# Substitutions in a minibinder against EcfA3

A helical arginine, set among hydrophobic side chains and able both to pack and to hydrogen-bond, marks the binding site on the target, the bacterial energy-coupling factor transporter ATP-binding protein EcfA3.

Target sequence: MEDYILKVEELNYNYSDGTHALKGINMNIKRGEVTAILGGNGVGKSTLFQNFNGILKPSSGRILFDNKPIDYSRKGIMKLRESIGIVFQDPDNQLFSASVYQDVSFGAVNMKLPEDEIRKRVDNALKRTGIEHLKDKPTHCLSFGQKKRVAIAGVLVMEPKVLILDEPTAGLDPMGVSEIMKLLVEMQKELGITIIIATHDIDIVPLYCDNVFVMKEGRVILQGNPKEVFAEKEVIRKVNLRLPRIGHLMEILKEKDGFVFDELDLTIGQARKTINSWKNKIFND

The starting design is a 67-residue helical minibinder: SRERVIAKARYLAVFFLIYNEYKLLEKSLDRFRKIFGLTEEEFLKIAEDMPPDYREEFKKIVRRYFR

Here is the predicted structure of the unmutated complex.
């Protein structure tokens, strides 16, 4: 039986200005896995995330968190926001304190946790994000990537079950992209946290994500694991997405150069395995 | 995008309201006004899509801030 931490059933959202931003969304988020949400600007990703953490209430349809309907009372929303954290693309407007330690501790202090529990959570969050050596530094002195880690740590102190990241790799060089994605996967594996990523960095999806949803104009138009989603090439092109670069290469080899491949390879490792299998098959004959 | 700015502003406003952090909420309003040019009308529209328990409280704070 599939285990879902979020179940979204016929979700519609109309803003007060009349914009119909979400149009009958059906989406189930697997617990403890990494899910990517793909789509261009204006397709409803931000509206979707605000519905997940209770900032917005569905116009119709419903959301189940941990198999219970969302409680939109003040107390219900408070508990939900502690369980579902959002890290935005630009961290500068999410950091309000003079020092890293102060910024990271903020959520735990406001939950009115005992002082020893606050210290324990903050120390752990700083260690997991690799910024414990920065704890006394002013936040304005940090690099863009370091600020992202502070923002992640500041959510982690509330010990969320779900971490939502809006474009976590945007503005990072290739090393920074690798480092942030490995950090997220390590947290997912070690803490069992469910991770949801809004991204248009297509090449990270088959490397780091277990599940994919593609959104267009407030609708989910594709879903599945990365291979299933990127196999739908016509649909992917219609929403102005590209295949991962390895997938594009393997498609060219199949379509233009006559190779026969059983599966769509989306990573260097997958492609290497396929090529070695083909080589071994020929030599054994 | 303007949608992401509005979403962040709403998120932080609700966050600070939940914890009664009114000084930080005003700092947040000031930051979004100065950096992104959010207007009183835009903040009031942000309020209209908030949960009912926070909506009127936020509107009062916005109106006081812009008075």
């Amino acid at each position: 039986m599939e285990d879902y931490i979020l179940k979204v059933e016929e979700l519609n959202y109309n803003y007060s200005d009349g914009t119909h931003a979400l149009k009958g969304i059906n989406m189930n988020i697997k617990r403890g896995e990494v899910t990517a949400i793909l789509g261009g600007n204006g397709v409803g990703k931000s509206t979707l995330f605000q519905n997940f953490n209770g900032i917005l209430k569905p116009s119709s349809g419903r959301i189940l968190f941990d198999n219970k309907p969302i409680d939109y009372s003040r107390k219900g929303i408070m508990k939900l926001r502690e369980s579902i954290g959002i890290v935005f693309q630009d961290p500068d407007n999410q950091l309000f304190s003079a020092s890293v330690y102060q910024d990271v501790s903020f959520g735990a202090v406001n939950m009115k946790l005992p002082e020893d529990e606050i210290r324990k959570r903050v120390d752990n969050a700083l260690k997991r994000t690799g910024i414990e050596h920065l704890k006394d530094k002013p936040t304005h002195c940090l690099s863009f990537g370091q600020k992202k880690r502070v923002a992640i740590a500041g959510v982690l102190v509330m010990e969320p079950k779900v971490l939502i990241l809006d474009e976590p790799t945007a503005g990072l060089d290739p090393m920074g992209v690798s480092e942030i994605m490995k950090l997220l996967v390590e947290m997912q594996k070690e803490l069992g946290i469910t991770i949801i990523i809004a991204t248009h960095d297509i090449d990270i999806v088959p490397l780091y994500c277990d599940n994919v949803f593609v959104m267009k104009e407030g609708r989910v138009i594709l879903q599945g694991n990365p291979k299933e989603v990127f196999a739908e090439k016509e649909v992917i092109r219609k929403v102005n997405l590209r295949l991962p670069r390895i997938g594009h290469l393997m498609e060219i080899l199949k379509e233009k150069d006559g190779f026969v491949f059983d599966e769509l390879d989306l990573t260097i490792g997958q492609a290497r395995k396929t090529i070695n299998s083909w080589k071994n098959k020929i030599f054994n004959d | 995008s303007r949608e992401r700015v509005i979403a962040k502003a709403r998120y932080l406003a609700v966050f600070f309201l939940i914890y009664n952090e009114y000084k930080l909420l005003e700092k947040s309003l000031d930051r979004f006004r100065k950096i992104f040019g959010l207007t009183e009308e835009e903040f009031l529209k942000i309020a209209e899509d908030m949960p009912p328990d926070y909506r009127e409280e936020f509107k009062k704070i916005v109106r006081r801030y812009f008075r």

All structures and changes in binding described here come from computation, not experiment. Each trial alters the working design, the best one so far, and is compared with it.

## Trial 1: K8A

Binder K8, in helix 1, packs against target F88 and N93 and hydrogen-bonds to the D90 backbone. With alanine here, computed binding goes up, and K8A is kept. A8 retains the packing without the bond, suggesting that a small side chain suffices. Binder L17 also loses its backbone bond to target R74.

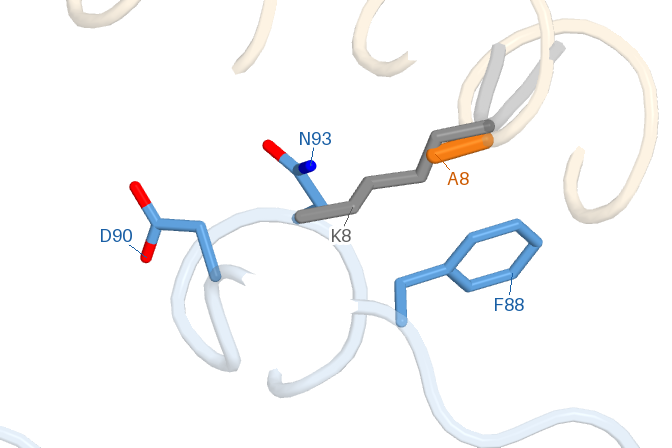
K8A, with the old side chain gray, the new one orange, and target F88, D90 and N93 blue. In every panel, a dashed line is a polar contact in that particular model; a bond that most other predictions lack is treated as absent in the text.

## Trial 2: R31I

Binder R31, in helix 2, hydrogen-bonds to the target backbone at D92 and L95 and rests on F96. The isoleucine variant is a poorer predicted binder. I31 keeps only the F96 contact, and although the L17 bond returns, the arginine's backbone bonds probably matter more.

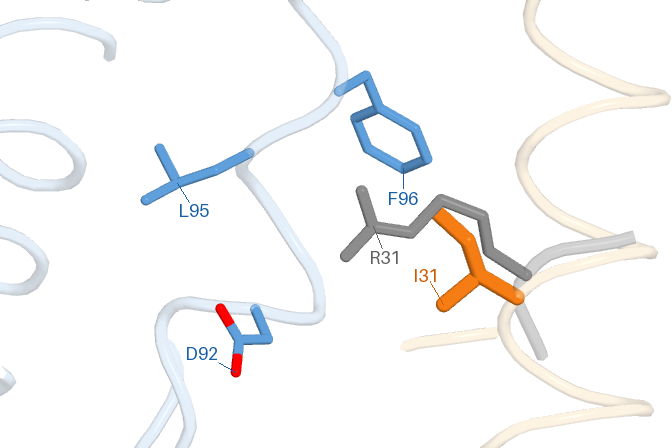
R31I beside target D92, L95 and F96.

## Trial 3: F16A, F32H, E48S and D49R

Binder F16 touches target F106, and binder F32 touches target N93. In helix 3, E48 grazes target S16, while D49 engages target Y13, Y15 and S16. Together, the substitutions are predicted to diminish binding greatly. The variant cannot be placed reliably on the target, and this trial cannot assign the loss to any one change.

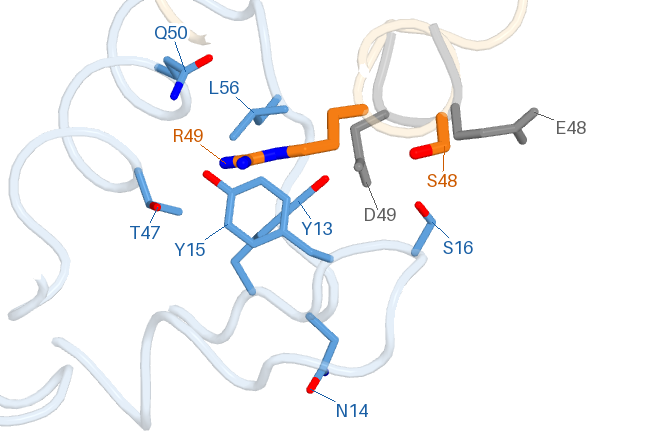
D49R and E48S, laid onto the earlier design's pose, near target Y13, Y15 and S16.

## Trial 4: A8R

Binder A8 sits against target F88 and N93. Arginine in its place makes computed binding go down. R8 keeps that packing and adds a salt bridge and backbone hydrogen bond to target D90. The L17 bond returns, but binder A7 no longer packs against target Q50. A long side chain may cost more here than its polar contacts repay.

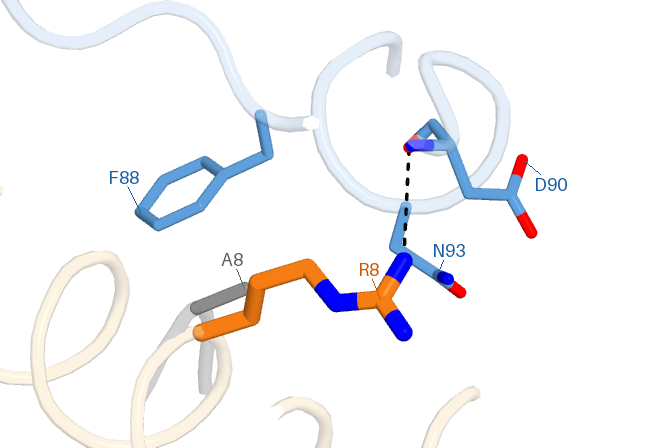
A8R with target F88, D90 and N93.

## Trial 5: I18Q

Binder I18, late in helix 1, lies against target M78. Glutamine is predicted to boost binding and joins the working design. Q18 still touches M78 and hydrogen-bonds to target R81, while binder Y11 loses its backbone bond to that arginine. The amide plausibly suits a spot that is partly greasy and partly charged.

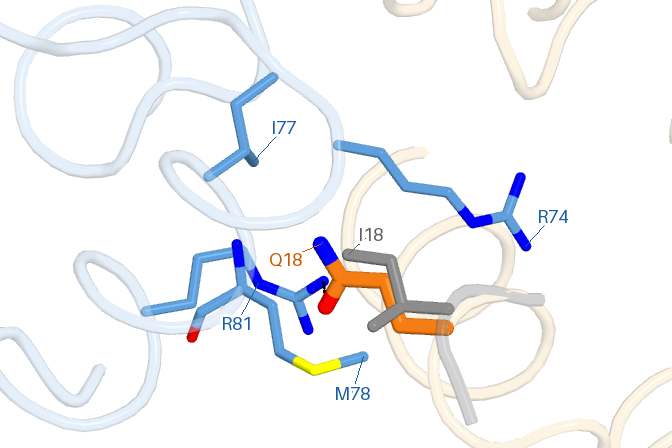
I18Q among target R74, I77, M78 and R81.

## Trial 6: F15G

The ring of binder F15, in helix 1, meets target R81 and F106. With glycine, computed binding goes down sharply. No dependable arrangement of the complex emerges, perhaps because glycine both removes the packing and loosens the helix.

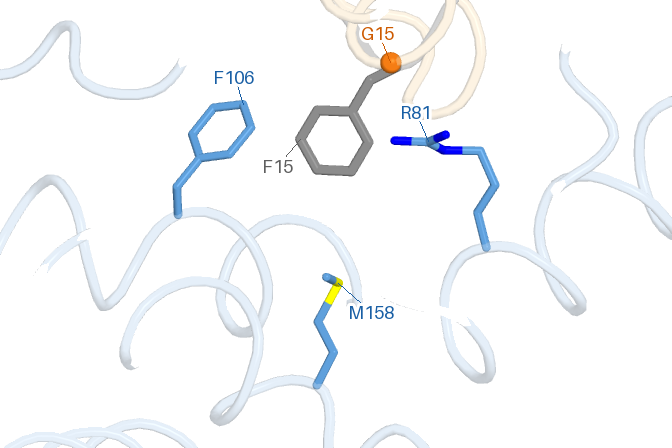
F15G near target R81, F106 and M158.

## Trial 7: F58L

Binder F58, in helix 4, makes no lasting contact with the target. The leucine variant is a far poorer predicted binder, and its placement is uncertain. Interface contacts do not explain this; the ring may support the binder's own fold.

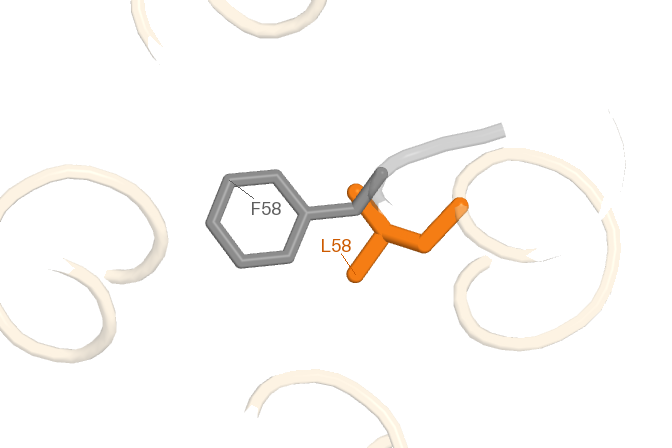
F58L, with no target residue close enough to draw.

## Trial 8: V14F

Binder V14, in helix 1, rests on target I55. Phenylalanine is predicted to diminish binding. F14 additionally reaches target I77 and R81, while binder A7 trades its packing against target Q50 for a backbone hydrogen bond. The larger ring may nudge the helix out of its preferred seat.

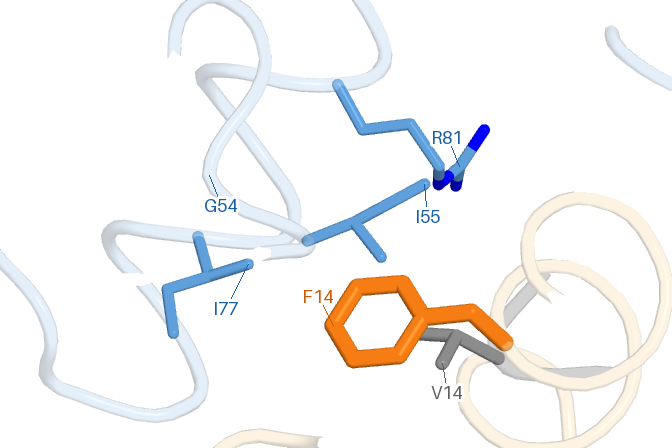
V14F facing target G54, I55, I77 and R81.

## Trial 9: A7T

Binder A7, in helix 1, lies against target Q50. On changing it to threonine, computed binding goes down steeply. T7 keeps the contact, hydrogen-bonds to Q50 and touches target S46, so contacts alone do not explain the drop. A β-branched residue may fit this space, or the helix, poorly.

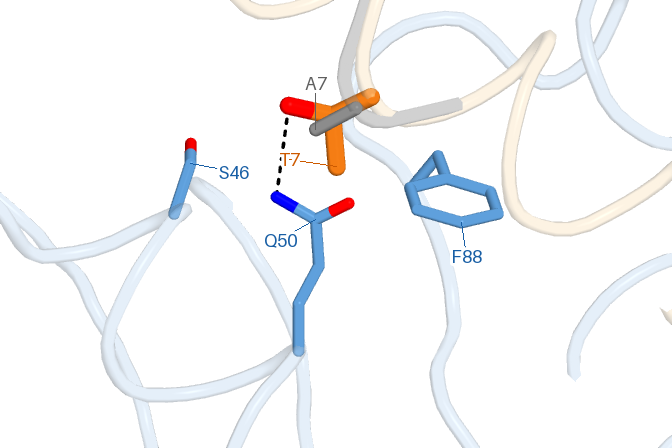
A7T beside target S46, Q50 and F88.

## Trial 10: R4L

Binder R4, early in helix 1, forms a salt bridge with target D166 and a hydrogen bond with Q89, although it lies near the like charge of target K45. Leucine gives a poorer predicted binder. L4 merely touches D166, suggesting that the arginine's polar contacts outweigh the repulsion.

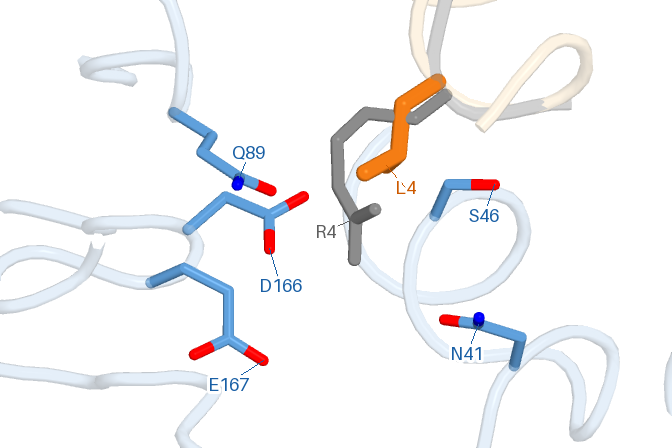
R4L near target N41, Q89, D166 and E167.

## Trial 11: E21G

Binder E21, in the loop after helix 1, leans on target F106. Glycine is predicted to diminish binding severely, leaving no trustworthy model of the complex. Lost packing and a more flexible link between the helices could both contribute.

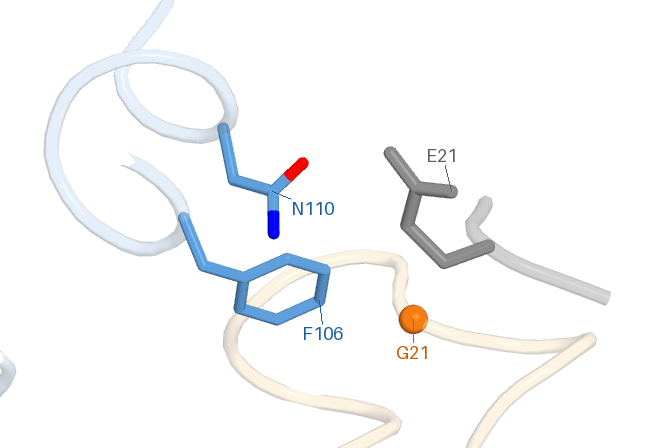
E21G with target F106 and N110.

## Trial 12: A8W, L12S, S28W and F32T

Binder A8 contacts target F88 and N93, binder L12 and S28 contact target F96, and binder F32 contacts target N93. With all four replaced, computed binding goes down. W8 keeps its packing and bonds to the N93 backbone, but S12, W28 and T32 lose steady contact. Binder A7 also loses its packing against target Q50, and binder K27 its bond to target F96. Thinner coverage of that target loop is a likely cause, though no substitution is isolated.

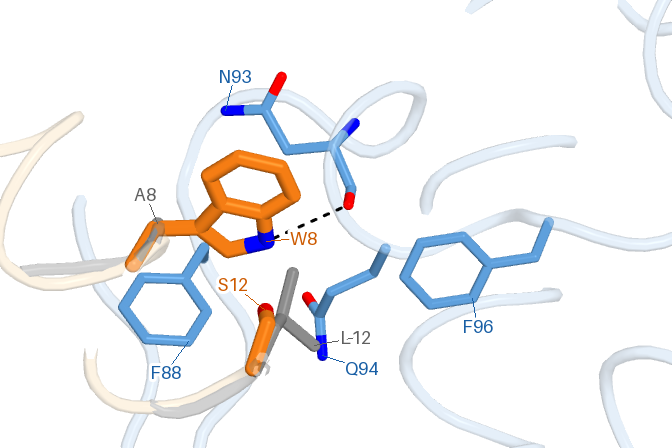
A8W and L12S near target F88, N93, Q94 and F96.

## Trial 13: K27E

Binder K27, in helix 2, hydrogen-bonds to the backbone of target F96. The glutamate variant is a poorer predicted binder. E27 has no persistent target contact, probably because a carboxylate cannot replace lysine as a hydrogen-bond donor.

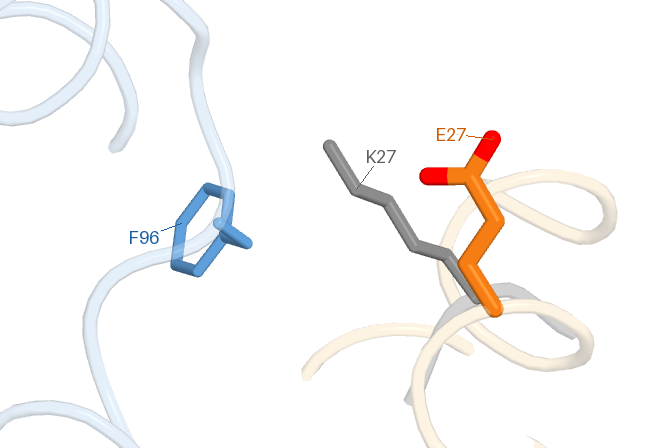
K27E beside target F96.

## Trial 14: D49R

Binder D49 hydrogen-bonds to target Y13 and S16, including the S16 backbone, and packs against target Y15. Arginine alone is predicted to diminish binding greatly, and the binder has no reliable placement. This target segment appears to favor a short hydrogen-bond acceptor. D49R could account for trial 3, although its companions there are not thereby shown to be harmless.

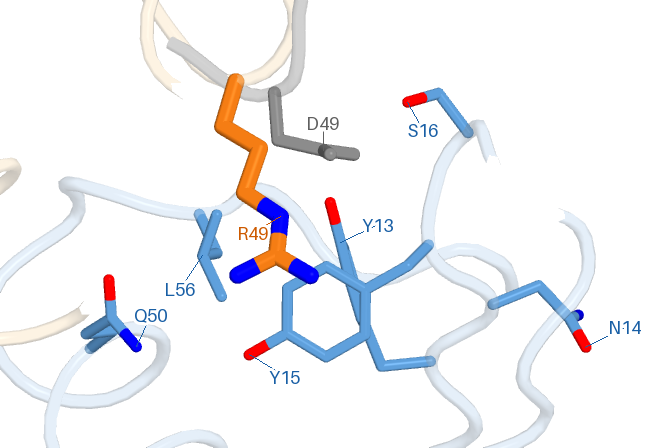
D49R, laid onto the earlier design's pose, near target Y13, Y15 and S16.

## Trial 15: F15Y, F36P, K45Q and M50L

Binder F15 lies against target R81 and F106. In the binder's loops, F36 touches target N93 and M50 brushes target I55, while binder K45, in helix 3, has no steady partner. With the four substitutions, computed binding goes up, and all are kept.

Binder Y15 preserves the ring's packing, Q45 gains a hydrogen bond to target S16, and L50 still only brushes target I55. Binder P36 makes no lasting contact, and binder F16 loses touch with target F96. The new bond or a stiffer loop may help, but the contributions cannot be separated.

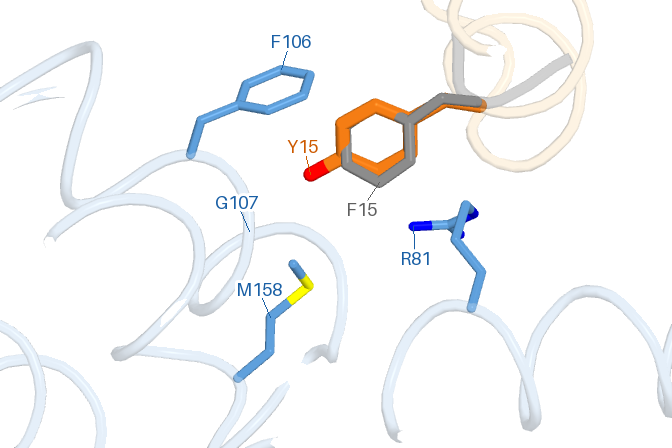
F15Y among target R81, F106, G107 and M158.

## Trial 16: Y54F

Binder Y54, in helix 4, packs against target R74. Removing its hydroxyl yields a poorer predicted binder. F54 keeps the same packing, so the contacts leave the loss unexplained; the more polar ring may better suit its charged neighbor.

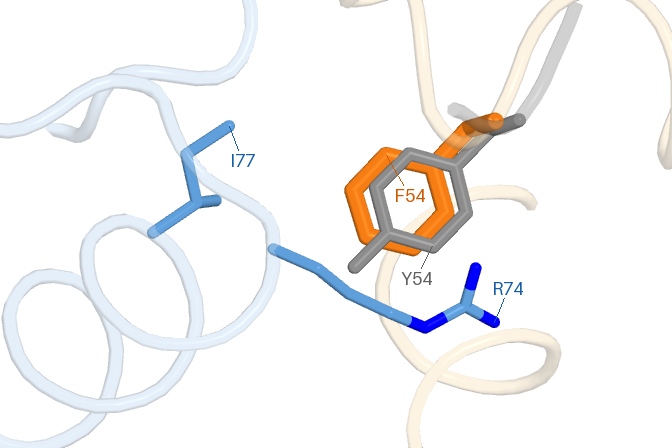
Y54F near target R74 and I77.

## The final design and what the target favors

The best design comes from trial 15 and carries K8A, F15Y, I18Q, F36P, K45Q and M50L. It is a far better predicted binder than the starting design, and its interface is modelled with confidence.

Final sequence: SRERVIAAARYLAVYFLQYNEYKLLEKSLDRFRKIPGLTEEEFLQIAEDLPPDYREEFKKIVRRYFR

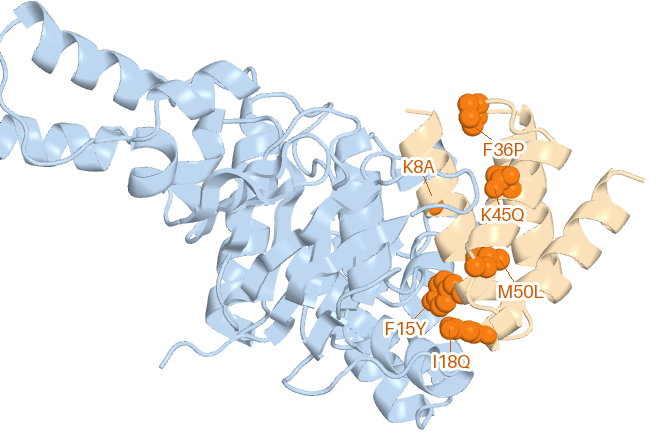
The final complex, with the target pale blue, the binder pale orange and side chains that differ from the start as orange spheres.

The predictions favor an interface built on binder helix 1: arginine at 4 for target D166 and E167, alanine at 7 and 8, compact valine at 14, an aromatic ring at 15 against target R81 and F106, and glutamine at 18 to bond with R81. Helix 2 does best with the long donors K27 and R31 facing the target backbone from D92 to F96, and helix 3 with aspartate at 49 facing target Y13 and S16. Binder E21, Y54 and F58 are worth retaining despite little or no target contact.

The predictions disfavor added bulk at binder positions 7, 8 and 14, glycine at 15 or 21, aliphatic replacements for R4 or R31, and charge reversal at 27 or 49. Extra contacts alone are a poor guide, since larger residues at 7, 8 and 14 all add them while computed binding goes down.